A lone tryptophan, set in a loop near several phenylalanines, marks the binding site on this target, an SHSP domain-containing protein from the TACK group of archaea. Variants of a 64-residue helical minibinder were ranked against it, each compared with the running best. The structures were predicted, and every binding outcome was computed from them rather than measured.

Target sequence: MWPERGDENTMRRRRSIFDIIREYMEEFERATEEVLSAFEQPSWNLETHSLQPLFNISVTADEVIVTADLPYADPKTLKIESVDENLIEITAKMRVKVRFEDFGVSHREGEFSSFHSRIPLPVPVDASRAKASFRRGILEVRLPRRRGYRIRVE

Starting binder: MDEYLKRIVEATKEKNYEGVREVLREILDKEPGAYLKYFEKYIRAKQYLIDPEFRKPFEEMVRN

The two are predicted to dock like this:
Amino acid sequence: MWPERGDENTMRRRRSIFDIIREYMEEFERATEEVLSAFEQPSWNLETHSLQPLFNISVTADEVIVTADLPYADPKTLKIESVDENLIEITAKMRVKVRFEDFGVSHREGEFSSFHSRIPLPVPVDASRAKASFRRGILEVRLPRRRGYRIRVE
Amino acid sequence: MDEYLKRIVEATKEKNYEGVREVLREILDKEPGAYLKYFEKYIRAKQYLIDPEFRKPFEEMVRN
């Protein structure tokens, strides 16, 4: 018998293991949908003159690894910020400007000079221990996954 | 349609974004000045998948 969701369980302050499992699965599904949705967003923004780079997210037991293609990016302008445990933001200015014309009926033309991406992460990370490298136009960010604390015996 | 464009369009239709990255990396290695041209083709192909209003420009691009 599957436990019901509801405020009555909140009143008792106890949750069954099945409630906990269900909540983790729901959180995982939500996080996965956010990641997939990020790949399906338009790759341009006319108001900010930015392009979304092609990127990938890999998850290992210990890390989330984000790679992004940022050709022509000026390394001095590259910023990687942790918005929260499940979201990083990458910005970089390009050393060139590009013009794309006639985006159909929705757009007349676009001029772009930067890369910008908000990348949701499927599991929580500890951004304070992140390591990044940028080589030949490819950004790699390694983000350690959050781990439990050691429980001390007193 | 040239070979790079065929590969980008096919990968984009399949939502194989790693395949698109492979083509664009190859272009960057062999002809770096052409990267943004083919990146533009990619974003147009992708936009076709998510917004039908871009369908006509995409079909014209593939035809050429």

The first trial made the change F39->M in the binder's third helix, where the phenylalanine had rested against target L51 and L54. Per the model, binding moved sharply downward. The variant could not be placed reliably, which suggested that this hydrophobic patch needed a rigid ring more than a flexible chain.

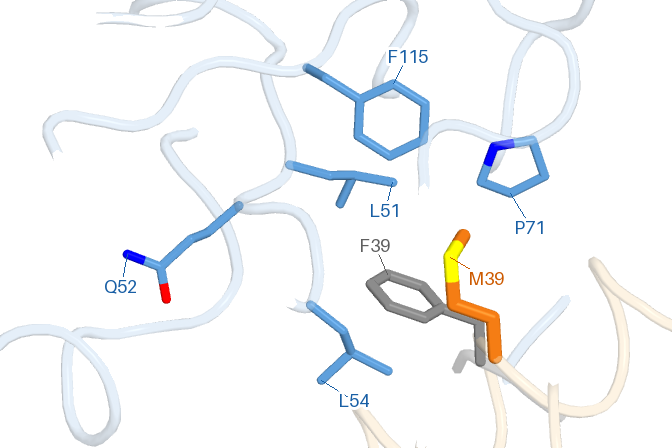
F39->M near target L51, L54, P71 and F115, with the old side chain gray, the new one orange and target residues blue. Here and below, any dashes link polar atoms that lie close in one sampled model; the discussion ignores those that don't recur across predictions.

Trial 2 paired E40->I with F54->Y. The glutamate had lain against target F100, and the loop phenylalanine against target F103. The variant was predicted to bind better and became the running best. Binder I40 met target V98, D102 and F103, while Y54 touched target W44 and V105 and hydrogen-bonded to R108. Removing a charge from a nonpolar surface may have helped, as may the added hydroxyl.

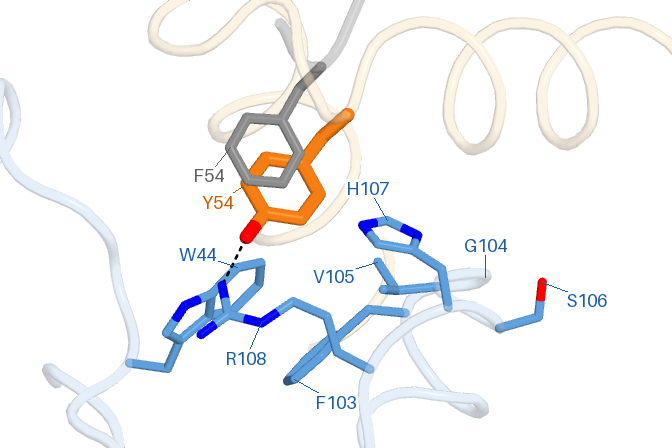
F54->Y with target W44, F103, V105 and R108.

Trial 3 made R44->F in helix 3, where the arginine had touched target F103 and bonded to its backbone. Scoring suggested better binding, and the change was kept. The new ring nestled among target W44, F100, F103 and V105, a largely aromatic cluster that probably suited it better than a charged group.

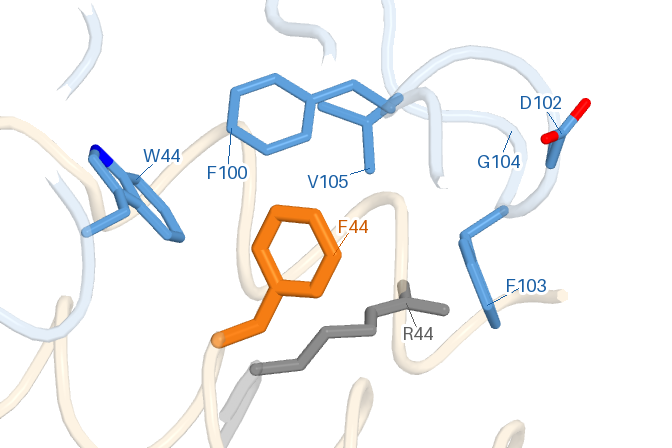
R44->F among target W44, F100, F103 and V105.

Trial 4 combined A11->L, away from the interface in helix 1, with E60->K in helix 4, where the glutamate had touched target V105 and hydrogen-bonded to S106. Predicted binding was reduced. Neither new residue held a steady target contact. Losing the bonds to S106 was a plausible cause, though an effect of the leucine could not be excluded.

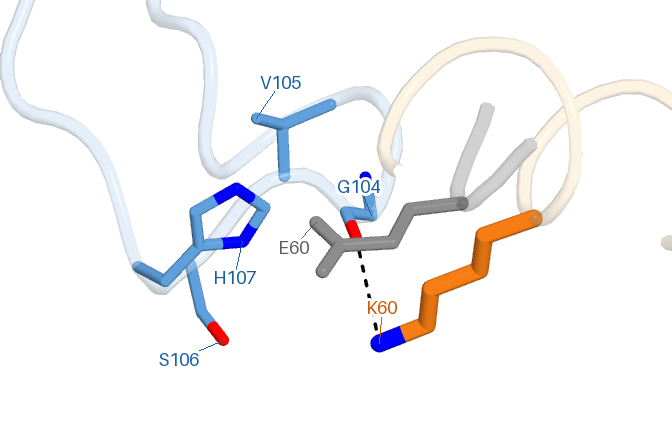
E60->K beside target V105, S106 and H107.

Trial 5 made R21->Q in helix 2, where the arginine had leaned on target L54 and N56. Per the model, binding moved neither up nor down, so arginine stayed. Glutamine still touched L54 and hydrogen-bonded to target T67 and D69, perhaps only repaying the cost of taking those groups out of water.

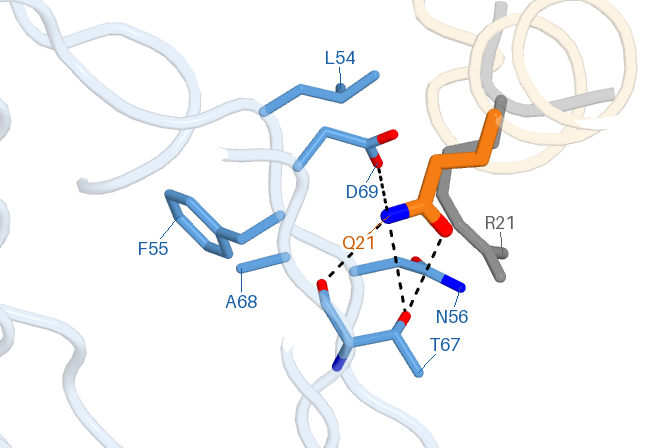
R21->Q with target L54, N56, T67 and D69.

In trial 6, L28->Y replaced a helix 2 leucine that had touched target I138. The variant was expected to bind about equally. Tyrosine lay against target R136 instead, apparently trading one peripheral contact for another.

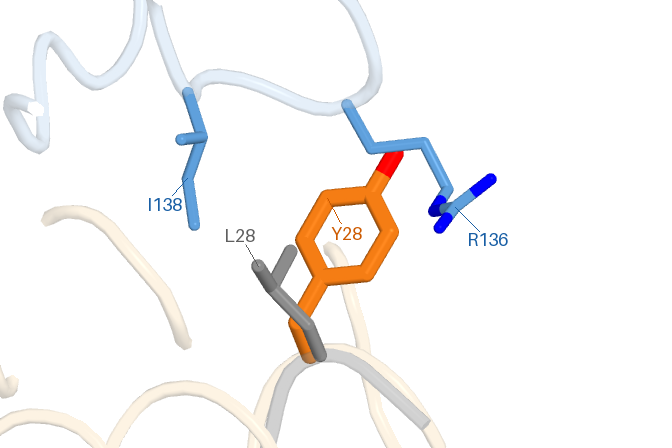
L28->Y beside target R136 and I138.

Trial 7 made D29->W at the neighboring position, which had formed a salt bridge with target R136. Scoring suggested unchanged binding. Tryptophan only grazed R136, so the salt bridge had probably contributed little, as is common for exposed charge pairs.

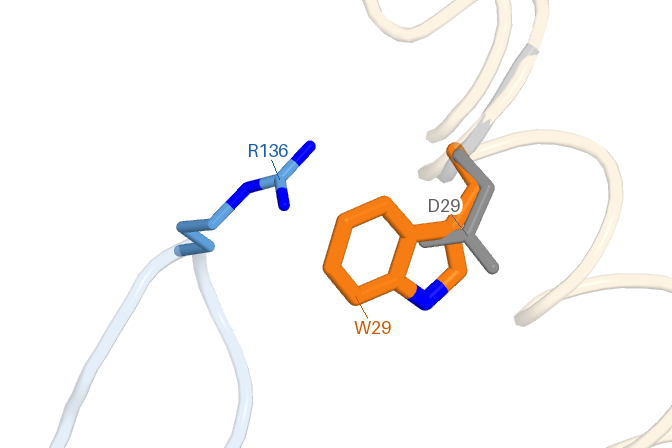
D29->W beside target R136.

Trial 8 brought together L24->H, Q47->V and N64->K. The leucine had brushed target L54 and D69, the glutamine had bonded to target S43 and touched W44, and the terminal asparagine had bonded to the target backbone at F103 and G104. Predicted binding was greatly reduced, and no dependable complex emerged. Crowding at position 24 or lost hydrogen bonds could have been responsible.

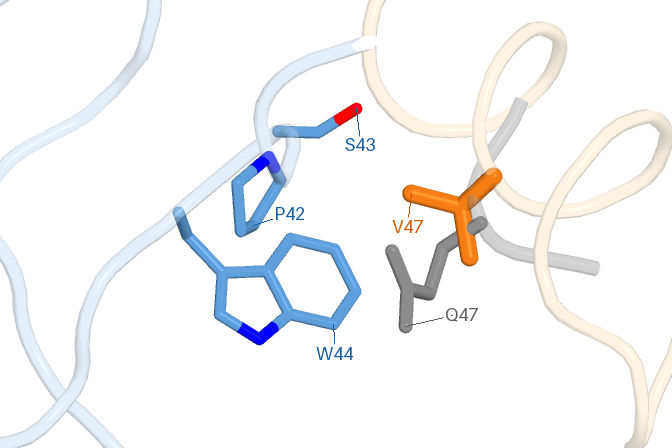
Q47->V with target P42, S43 and W44.

Trial 9 made R21->M, L24->N and F44->Y. The first two positions had bordered target L54, and the third had filled the aromatic cluster. Per the model, binding moved downward. Methionine lay along target L54 to N56 and T67, asparagine bonded to target D69, and tyrosine to target H107. These bonds may not have compensated for bringing polar groups into nonpolar surroundings.

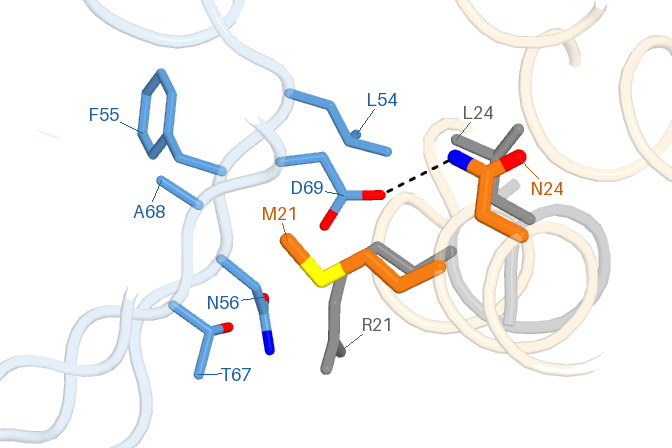
R21->M and L24->N with target L54, N56, T67 and D69.

Trial 10 combined Y17->L, P57->A and E60->I. The tyrosine had covered target F39 and L54, the proline had skimmed target V105, and the glutamate had bonded to target S106. The variant was predicted to bind about equally. Leucine kept both partners and added target V35, F55 and N56, while alanine and isoleucine both met V105. Extra nonpolar contact may have offset the lost hydrogen bonds.

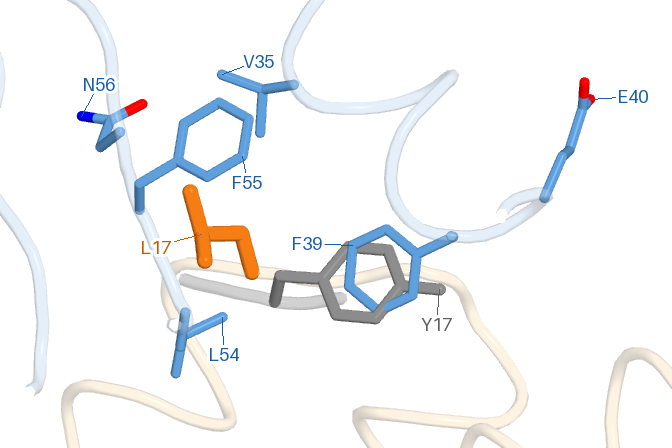
Y17->L with target V35, F39, L54 and F55.

Trial 11 joined R21->Q to L36->P and I43->A, both in helix 3. On the target, the arginine had touched L54 and N56, the leucine P71, Y72 and V98, and the isoleucine S43 and W44. Scoring suggested better binding, and all three changes were carried forward.

Glutamine again bonded to target T67 and D69, proline retained P71 and Y72, and alanine retained W44 and a backbone bond to S43. Nearby, binder F39 gained target L54 and binder I40 gained target L51. Since glutamine alone had been neutral, the smaller side chains may have let helix 3 settle more snugly, but no single change could be credited.

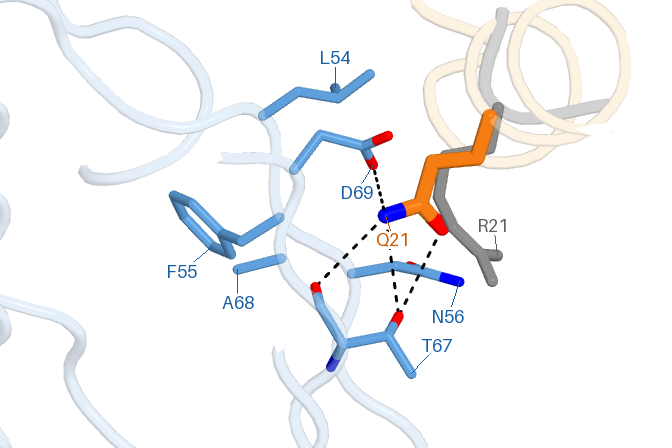
R21->Q near target L54, T67 and D69.

Trial 12 made P36->E, A43->V and I50->R. The proline had sat on target P71 and Y72, the alanine on target W44, and the isoleucine had just reached target E40 to P42. Computed binding was reduced. Glutamate formed a salt bridge with target R95, valine touched S43 and W44, and arginine bonded to the target's E40 backbone. However, binder F39 lost target P53 and L54, hinting that added bulk had shifted the helix.

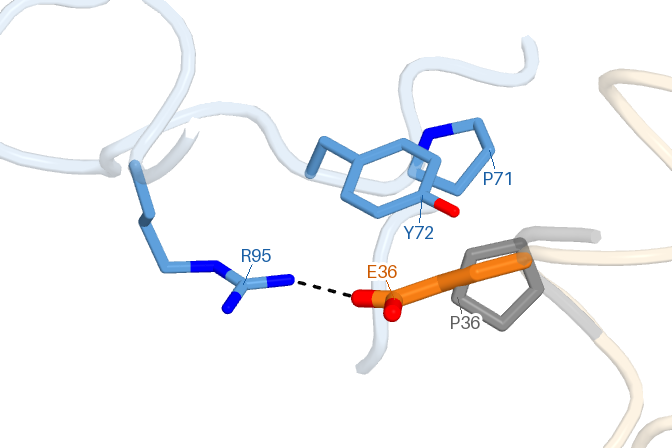
P36->E with target P71, Y72 and R95.

Trial 13 combined L24->V, Y35->F and I50->R. The leucine and isoleucine had made only glancing contacts, whereas the tyrosine had touched target P71 and hydrogen-bonded to D69 and the G137 backbone. Per the model, binding moved steeply downward, leaving no trustworthy arrangement to inspect. The missing tyrosine hydroxyl was a reasonable suspect, though it was never removed alone.

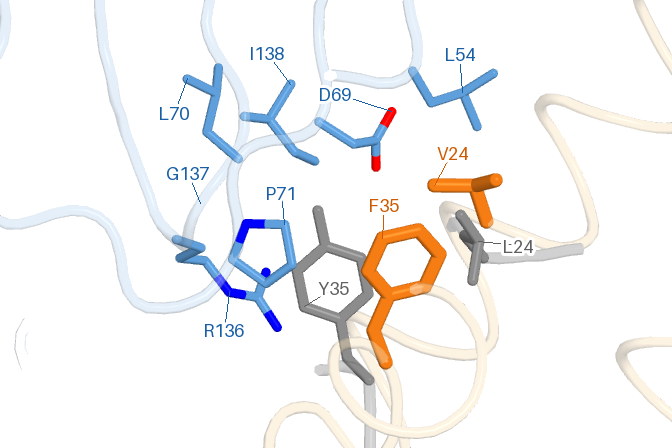
Y35->F and L24->V, overlaid on the running best's pose, near target L54, D69, P71 and G137.

In trial 14, K56->E reversed a helix 4 charge that had rested against target H107. The variant was expected to bind about equally. Glutamate kept that contact and added a hydrogen bond to the histidine, suggesting little preference for either charge there.

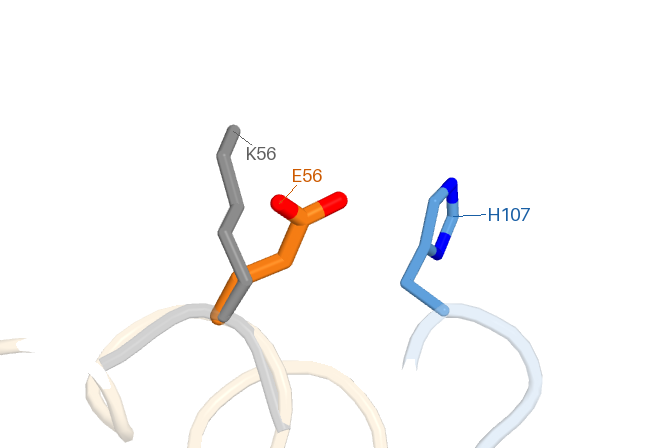
K56->E beside target H107.

Trial 15 made Y17->Q, Q47->N and I50->V. On the target, the tyrosine had touched F39 and L54, the glutamine S43 and W44, and the isoleucine, faintly, E40 to P42. Scoring suggested poorer binding. Asparagine preserved the S43 and W44 contacts and valine stayed marginal, while binder Q17 bonded to the target's F55 backbone but left L54. Given the earlier tolerance of leucine, position 17 probably needed a hydrophobic side chain.

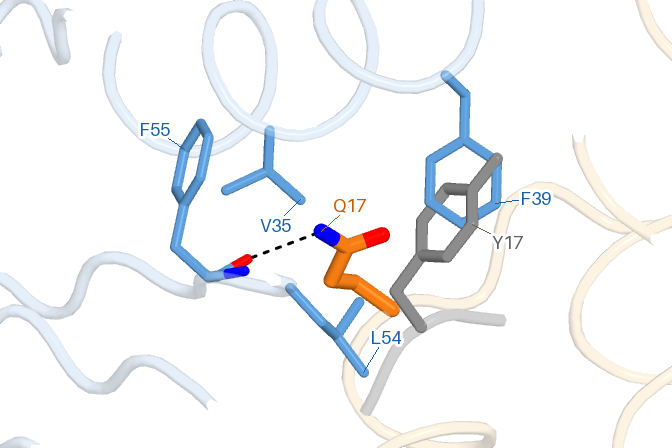
Y17->Q with target V35, F39, L54 and F55.

Trial 16 shortened two helix 3 residues through K37->A and I40->V. Both had touched target F103, and the isoleucine also L51 and V98. Predicted binding was unchanged. Both replacements still reached F103 and valine kept V98, which apparently sufficed.

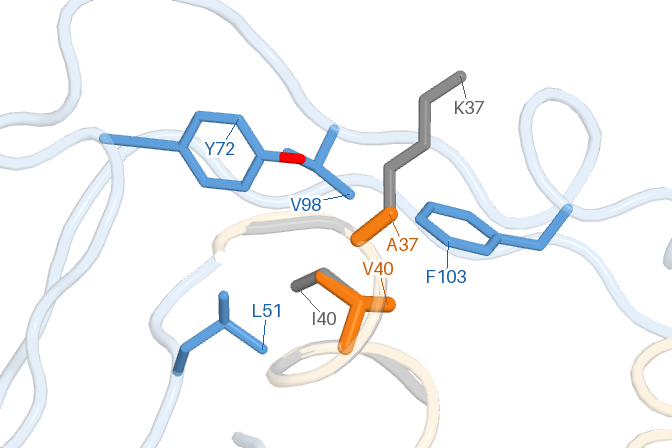
I40->V and K37->A with target L51, V98 and F103.

Trial 17 combined I50->R, M61->F and N64->Q. The first two positions had scarcely reached the target, while the asparagine had lain against target F103 and G104. Per the model, binding moved downward. Arginine and phenylalanine remained marginal, glutamine held no steady contact, and binder A43 lost target W44. The contacts did not reveal which change was responsible.

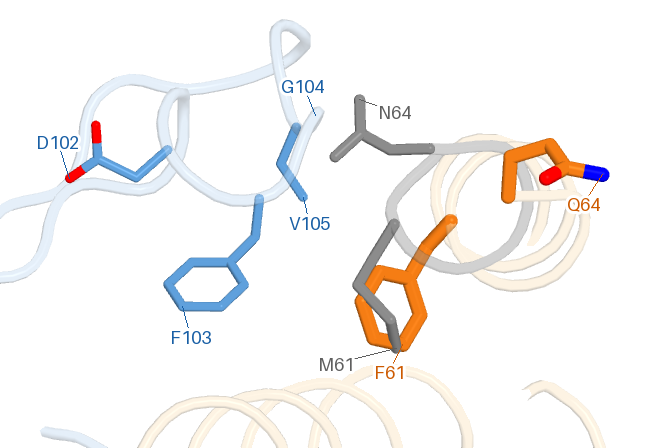
N64->Q and M61->F near target F103, G104 and V105.

Trial 18 made P36->R, I40->E and E60->Y. On the target, the proline had met P71 and Y72, the isoleucine L51, V98 and F103, and the glutamate V105 to H107. The variant was predicted to bind far worse, and its placement was uncertain. Returning a charge to the hydrophobic patch at position 40 may have hurt, although the starting design had bound in the model with glutamate there, so the other changes probably contributed.

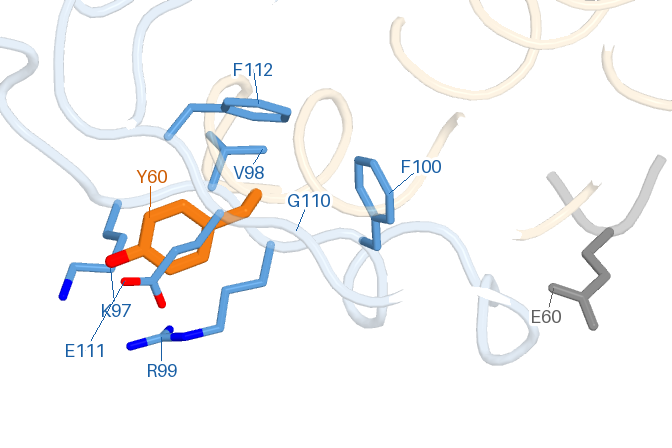
E60->Y, overlaid on the running best's pose, with target V98, R99, F100 and F112.

Trial 19 paired E60->Y with N64->S. The glutamate had hydrogen-bonded to target S106 and H107, and the asparagine had touched target F103 and G104. Scoring suggested unchanged binding. Tyrosine lay against target V105 and H107, and serine bonded to the F103 backbone, perhaps making up for the lost bonds. This tolerance pointed toward positions 36 and 40 as the trouble in the previous trial.

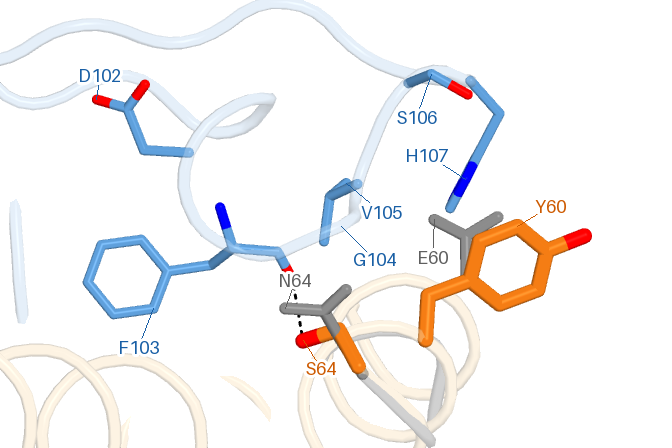
E60->Y and N64->S with target F103, V105, S106 and H107.

The best design overall came from trial 11 and was predicted to bind far better than the start. It carried R21->Q, L36->P, E40->I, I43->A, R44->F and F54->Y.

Final binder: MDEYLKRIVEATKEKNYEGVQEVLREILDKEPGAYPKYFIKYAFAKQYLIDPEYRKPFEEMVRN

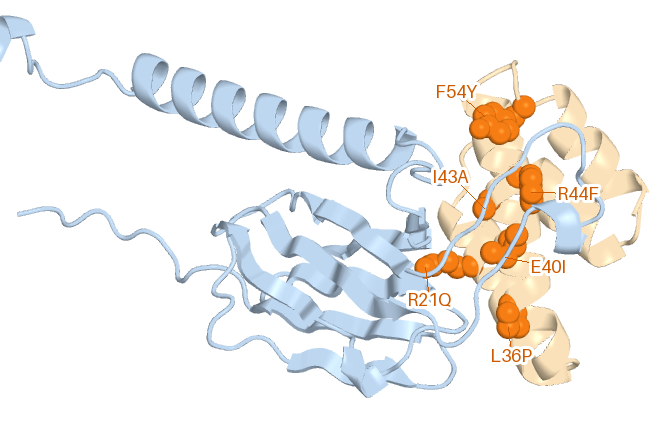
The final complex, with the target pale blue, the binder pale orange and the side chains that differ from the start as orange spheres.

For this target, the predictions favored a hydrophobic face on binder helix 3: phenylalanine at 39 against target L54 and P71, isoleucine or valine at 40 against target V98 and F103, and phenylalanine at 44 in the cluster around target W44. Compact residues at binder positions 36 and 43 did well together with glutamine at 21. Around this core, the favored designs kept a large hydrophobic residue at 17, tyrosine at 54, and the hydrogen bonds of binder Y35 and Q47. Binder positions 28, 29, 37 and 56 appeared tolerant.

The predictions argued against methionine at binder position 39 and, less directly, against charges at 36, 40 and 44 or lysine at 60. Every variant that replaced binder L24 or put arginine at 50 also had weaker modelled binding, though always alongside other changes. An added hydrogen bond or salt bridge was seldom enough, and close nonpolar fit appeared to matter more.